Mutating a minibinder against indigoidine synthase IndC

The target is indigoidine synthase IndC from Pseudoalteromonas rubra, or possibly one domain of it.

Target sequence: MPHVDIHYFACPVSDIAKEAIAQTITAILSKELNCGEEVISVALCPQVPEDWQQNVYQPLITAQKDKLIKFPNY

Starting binder: MEEEEERSGFAFLVDDGGTSEELVEYIMNKIIEELRRRYLDAMRKSKSSTDEDRSRSFAALLILLLSNLFFRIRID

The predicted pose of the binder on its target:
């Protein structure tokens, strides 16, 4: 069951933008992975910049380098 | 004239048990392209202050997502 987490520096996101992001990702994953949209989930995970190091950079980027396909320039 | 350079903090992780990098990169590019397309379409349809606020929120999110974001796709 595909699940997508999107971590970003916290900013206002309208409900319309949230729906567009979720629908876009769900439709593409459903088609490319050949699964029903009902088994796909997408989470927006806003992070205050002060928390980025401990919540994102260390546990998800640094600790999982062998699974990254695109690295940040920082 | 100006060259496009990747300067974002964008990162992309897929935890799927060894699916080829080509498939994962293809999926990522499809997502980015479609989000950009929908952003441009939203900006084109904006004609009022209310519509402008909505379009600006979507544009700000898209720009921030491309600049400082982390995608994690987990496949069971």
């Amino acid at each position: 069951m595909p699940h997508v987490d999107i971590h970003y520096f916290a900013c206002p996101v309208s409900d319309i933008a949230k729906e567009a992001i979720a629908q876009t990702i769900t439709a593409i994953l459903s088609k490319e992975l050949n699964c029903g949209e009902e088994v796909i989930s997408v989470a927006l995970c806003p992070q205050v910049p002060e928390d980025w190091q401990q919540n994102v950079y260390q546990p998800l980027i640094t600790a999982q380098k062998d699974k990254l396909i695109k690295f940040p320039n920082y | 004239m100006e060259e496009e350079e990747e300067r974002s903090g964008f990162a992309f992780l897929v935890d799927d048990g060894g699916t080829s990098e080509e498939l994962v990169e293809y999926i990522m590019n499809k997502i980015i392209e479609e989000l950009r397309r929908r952003y441009l379409d939203a900006m084109r349809k904006s004609k009022s202050s209310t519509d402008e606020d909505r379009s600006r929120s979507f544009a700000a999110l898209l720009i921030l997502l491309l600049s400082n974001l982390f995608f994690r796709i987990r496949i069971d």

Every structure and binding outcome here is computed, and none is measured.

Round 1. Q: Weaker or stronger: the binder with R74W? A: Neither, by prediction, so the starting design remains the running best. Position 74, on the binder's second strand, forms a backbone hydrogen bond with target H3. Tryptophan keeps that bond, which needs no particular side chain. New packing by binder F12 and F71 brings no evident benefit.

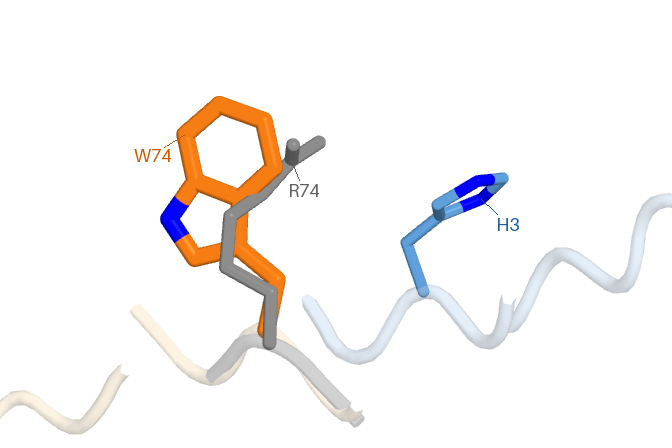
R74W beside target H3, with the old side chain gray, the new one orange and target residues blue. Throughout, dashed lines are the polar contacts of just the one model drawn; the text goes by what most predictions agree on, which may be fewer bonds.

Round 2. Q: Can you tell me how binding shifts, if at all, with R72K? A: It isn't predicted to shift, and R72 stays. This second-strand position also pairs through its backbone, here with target D5. Lysine preserves both the pairing and the positive charge beside that acidic residue.

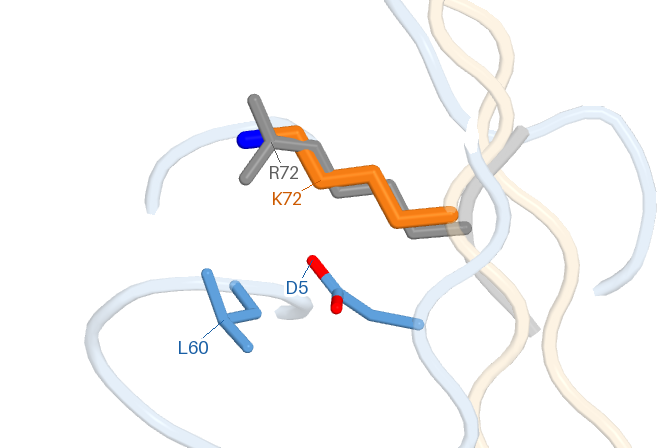
R72K with target D5 and L60.

Round 3. Q: Is V24K a neutral change as far as binding goes? A: No, it's predicted to be beneficial, and this becomes the running best. On the binder's second helix, lysine rests against target I69 as valine does, plausibly using its long hydrocarbon stem. Binder V14 and E25 now reach I69 while F12 stops packing there, and binder S8 pairs backbones with target N73. The gain may come from these wider adjustments.

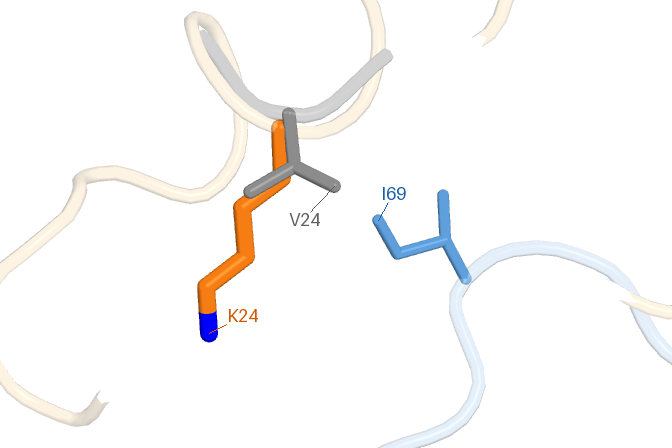
V24K with target I69.

Round 4. Q: How would F58W/L61I change the interaction with the target? A: It likely wouldn't change it, by prediction, and the pair is dropped. Both sit on the binder's third helix. F58 has no consistent partner in this model, whereas tryptophan covers target A17, A20 and I21. Isoleucine at 61 keeps target I21 and adds V13. More hydrophobic contact does not automatically make a better design.

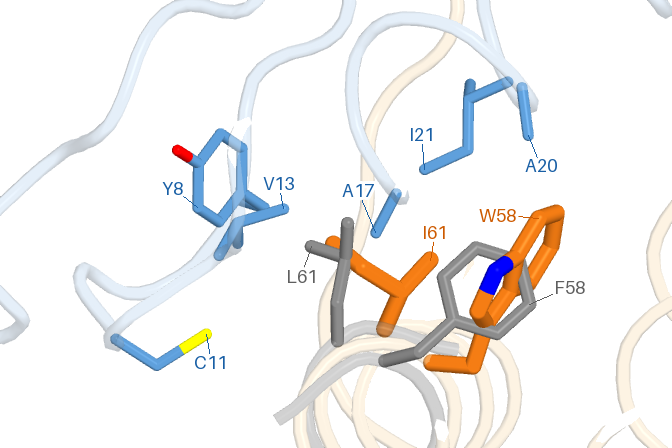
F58W/L61I with target V13, A17, A20 and I21.

Round 5. Q: Weaker or stronger: the binder with L23I/M28H? A: Far weaker in the prediction, so both are discarded. On the running best's second helix, L23 only grazes target E32 and L33, while M28 lies against target I69 and K70. Polar histidine may be a poor substitute for flexible methionine, but the variant cannot be placed reliably and neither mutation is tested alone.

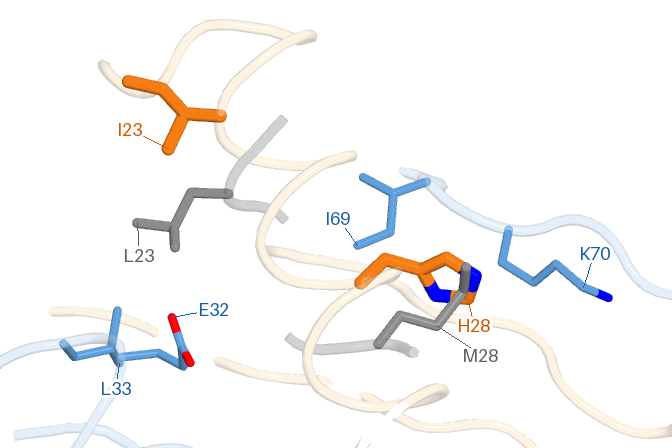
L23I/M28H with target E32, L33, I69 and K70.

Round 6. Q: How does binding shift, if at all, with A11R/L35R? A: Predicted binding shifts sharply downward, and the running best stands. A11, on the binder's first strand, touches target P72, and L35, on its second helix, meets target I21 and T24. Bulky, charged arginines probably suit these largely nonpolar contacts badly. No trustworthy bound structure emerges, and either mutation could be responsible.

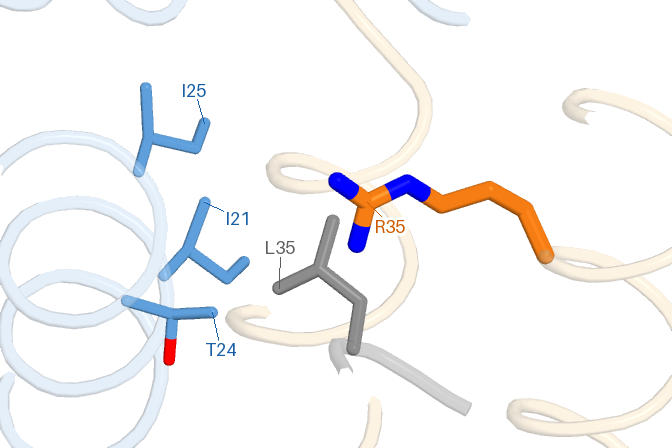
L35R, with the variant laid onto the earlier design's pose, beside target I21, T24 and I25.

Round 7. Q: Is F12L/Y26H neutral for binding? A: No, it's predicted to be severely detrimental, and is rejected. F12 on the binder's first strand makes backbone hydrogen bonds with target I69 and K70, while Y26 on the second helix leans on target E32. The large rings may help hold these segments in place, but the variant's position is too uncertain to show this or to single out either mutation.

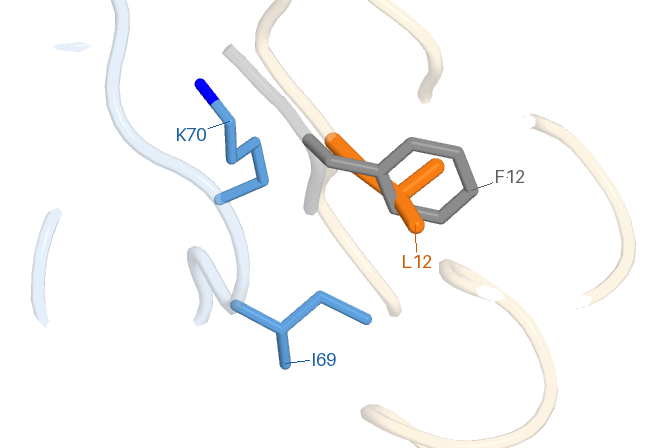
F12L with target I69 and K70.

Round 8. Q: How would L69E change the interaction? A: It would be expected to weaken it greatly, so it is not kept. Binder L69, in the loop before the second strand, sits against target Y8. With glutamate, no convincing complex is found. A likely reason is the cost of taking a charged group out of water and placing it against a largely hydrophobic surface.

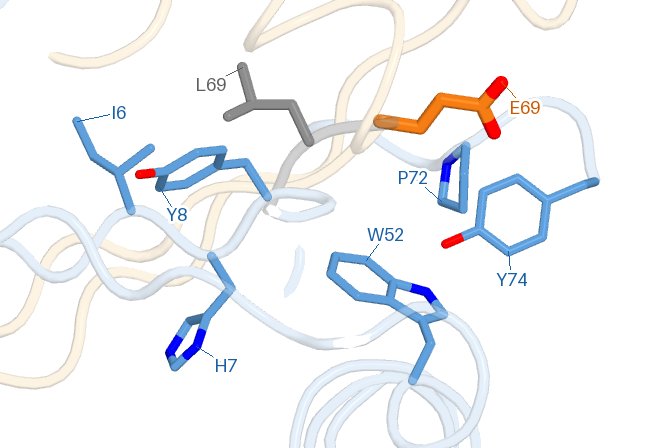
L69E with target I6, H7, Y8, W52, P72 and Y74.

Round 9. Q: Weaker or stronger: the binder with R7E? A: Neither, as computed, and R7 stays. This first-helix position makes no lasting contact with the target as either arginine or glutamate, which probably explains why even a reversal of charge is tolerated.

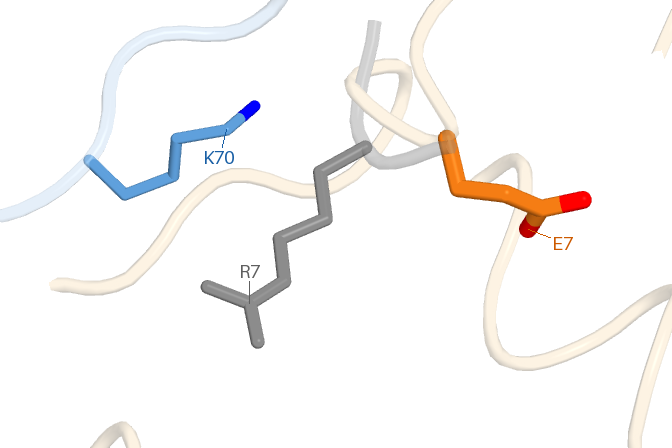
R7E with target K70.

Round 10. Q: Can you say how binding shifts, if at all, with I27L? A: Modelled binding doesn't shift, so I27 remains. On the binder's second helix, isoleucine contacts target E32 and L33, whereas leucine contacts target L29 and E32. Swapping one leucine neighbour for another looks like an even trade.

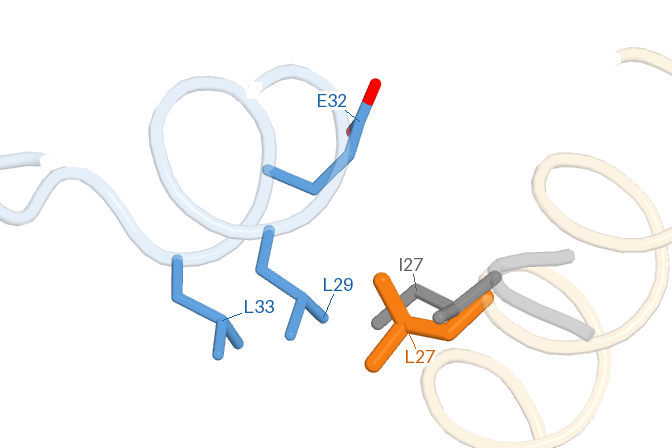
I27L with target L29, E32 and L33.

Round 11. Q: Is L69A a neutral change for binding? A: No, it's predicted to be beneficial, and joins V24K in the running best. The loop gives up leucine's packing against target Y8, and alanine only brushes target I6, H7, Y8 and W52. Among other shifts, binder F58 and L65 reach target I21 as binder L35 leaves it. A small, uncharged residue may let the third helix settle better, without leucine's bulk or glutamate's charge.

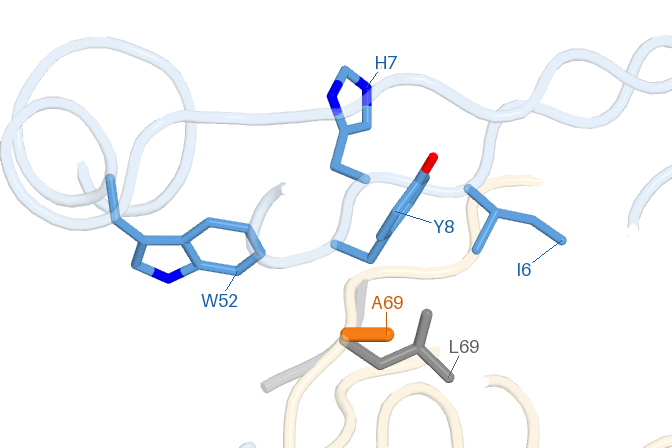
L69A with target I6, H7, Y8 and W52.

Round 12. Q: How would L13Q change the interaction with the target? A: It isn't expected to change it, and L13 stays. On the binder's first strand, leucine lies against target Q64, K67 and L68. Glutamine still meets the last two, and hydrogen-bonds to target Q64 and the backbone of L60. These bonds may merely repay the ones glutamine gives up with water.

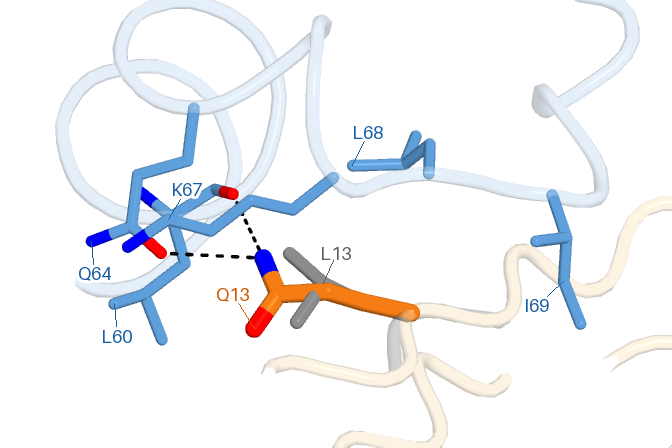
L13Q with target L60, Q64, K67 and L68.

Round 13. Q: Weaker or stronger: the binder with R74K? A: Neither, by prediction, so the running best is unchanged. Binder R74 now has a salt bridge to target D5 as well as its backbone bond to H3. Lysine keeps only the backbone bond, suggesting, as tryptophan does, that strand pairing is what matters here.

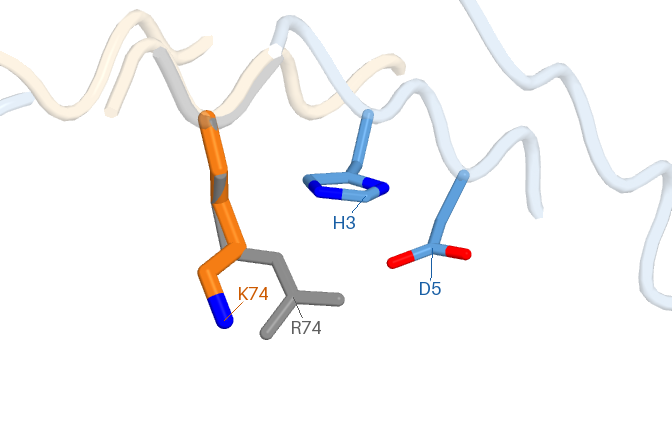
R74K with target H3 and D5.

Round 14. Q: How does binding shift, if at all, with L13F/R72Q? A: It shifts downward in the prediction, and neither is kept. Phenylalanine meets the same target residues as leucine: Q64, K67 and L68. Glutamine keeps the backbone bond to target D5 but loses the salt bridge that R72 makes in the running best. Binder F58 also leaves target I21. Lost charge is a plausible cause, consistent with lysine being tolerated at 72, though the bulkier residue at 13 may contribute.

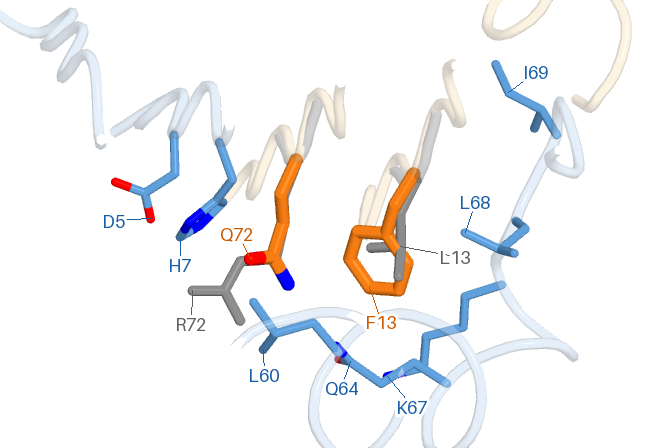
L13F/R72Q with target D5, Q64, K67 and L68.

Round 15. Q: Is L64A neutral as far as binding goes? A: Yes, it is computed to be neutral, and L64 stays. This third-helix leucine presses against target F9 and C11, while alanine scarcely reaches them or target Y8. New contacts elsewhere, including a hydrogen bond from binder S57 to the backbone of target S14, may compensate.

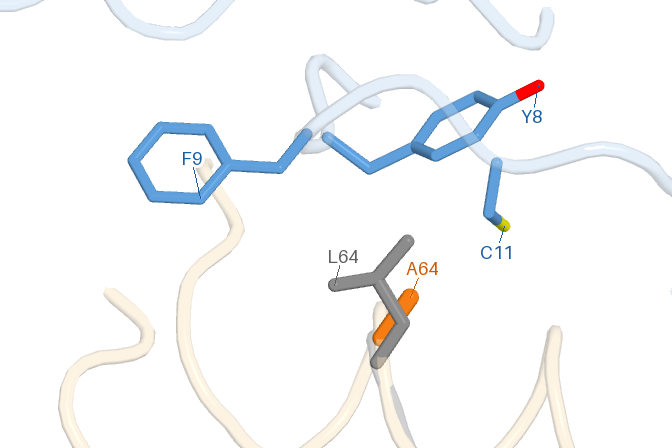
L64A with target Y8, F9 and C11.

Round 16. Q: How would F70V change the interaction? A: The prediction is that it wouldn't, so F70 remains. On the binder's second strand, valine loses the ring's packing against target H7 but keeps the backbone bond to it. It also still reaches target W52, V56, L60 and I61, so a smaller hydrophobic side chain seems enough for this patch.

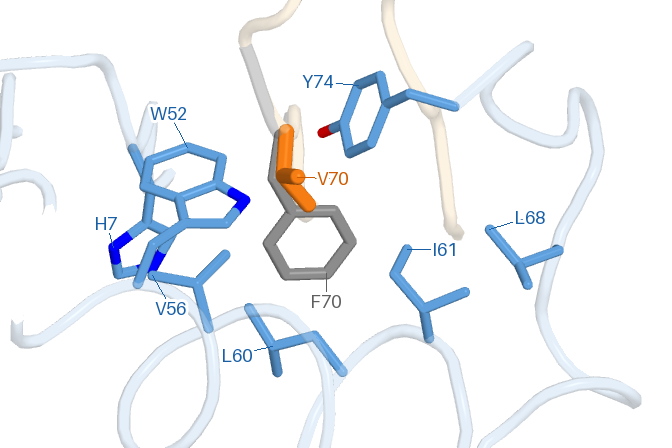
F70V with target H7, W52, V56, L60 and I61.

Round 17. Q: Weaker or stronger: the binder with A69L/D76E? A: Weaker, as modelled, and the pair is dropped. Leucine regains target Y8, but binder L61, L64 and L65 lose their contacts with target V13, C11 and Y8, respectively. At the binder's C-terminus, glutamate keeps aspartate's backbone bond to target M1. Round 11 points to the restored bulk at 69 as the likely cause, although D76E is not tested alone.

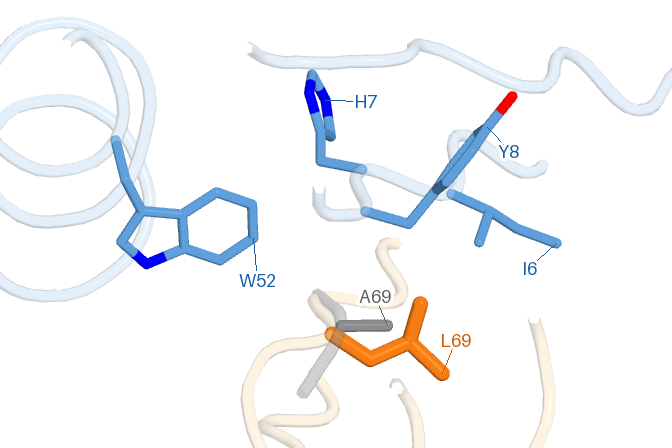
A69L with target I6, H7, Y8 and W52.

Round 18. Q: Can you tell me how binding shifts, if at all, with S57N/D76Q? A: Predicted binding shifts upward, and both enter the running best. Position 57, on the binder's third helix, has no stable target contact before or after. At 76, the backbone bond to target M1 gives way to a glancing touch. These contacts don't explain the gain, and neither mutation can take the credit alone.

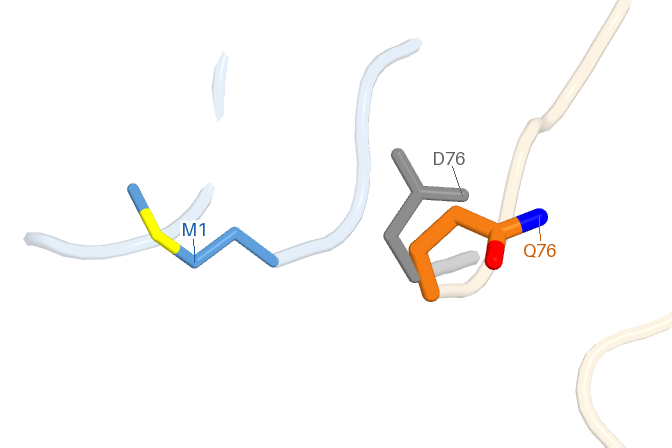
D76Q with target M1.

Round 19. Q: Is F71I a neutral change for binding? A: No, it's predicted to be detrimental, so F71 stays. Either side chain at this second-strand position contacts target I6. With isoleucine, however, binder F58 loses target A17 and I21, while the binder's second helix gains contacts with target T24, I28 and L29. The aromatic ring may help position the binder's helices against the target.

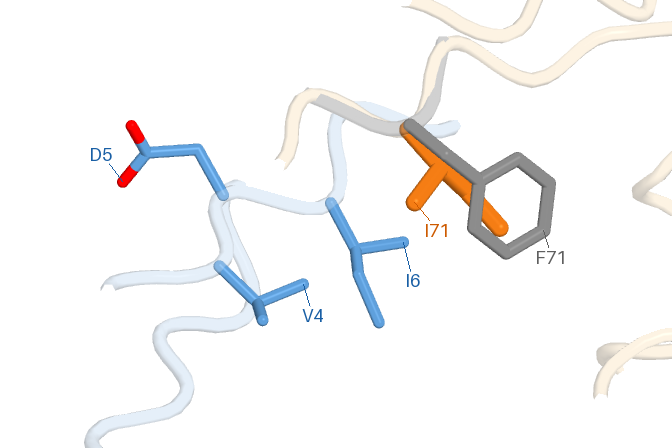
F71I with target V4, D5 and I6.

The overall best design comes from round 18. It carries V24K/S57N/L69A/D76Q and is predicted to bind far better than the start, with a confidently modelled interface.

Final binder: MEEEEERSGFAFLVDDGGTSEELKEYIMNKIIEELRRRYLDAMRKSKSSTDEDRSRNFAALLILLLSNAFFRIRIQ

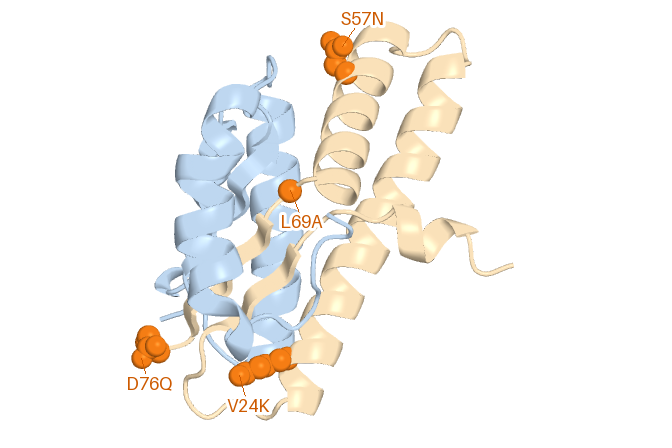
The final complex, with the target pale blue, the binder pale orange and the side chains of V24K/S57N/L69A/D76Q as orange spheres.

So what does this target want from a binder? The predictions favor backbone pairing along two edges: binder F70, R72 and R74 with target H7, D5 and H3, and binder F12 and V14 with target K67, I69 and K70. Hydrophobic side chains complete the interface, with binder I27 and I31 against the target helix bearing I25, I28 and L33, and binder F58, L61 and L65 across target Y8, V13, A17 and I21.

On the binder, the predictions favor small, uncharged alanine at 69, lysine over valine at 24, phenylalanine over isoleucine at 71, and N57 with Q76 as a pair. A positive charge at 72 may help. Positions 7 and 74 tolerate quite different side chains, while 27, 64 and 70 accept the other nonpolar residues tried.

The clearest single mutation to avoid is glutamate at 69. L23I/M28H, A11R/L35R and F12L/Y26H are also strongly disfavored as pairs, so the original residues are the safer choice there. Added packing or a new hydrogen bond does not by itself guarantee stronger predicted binding.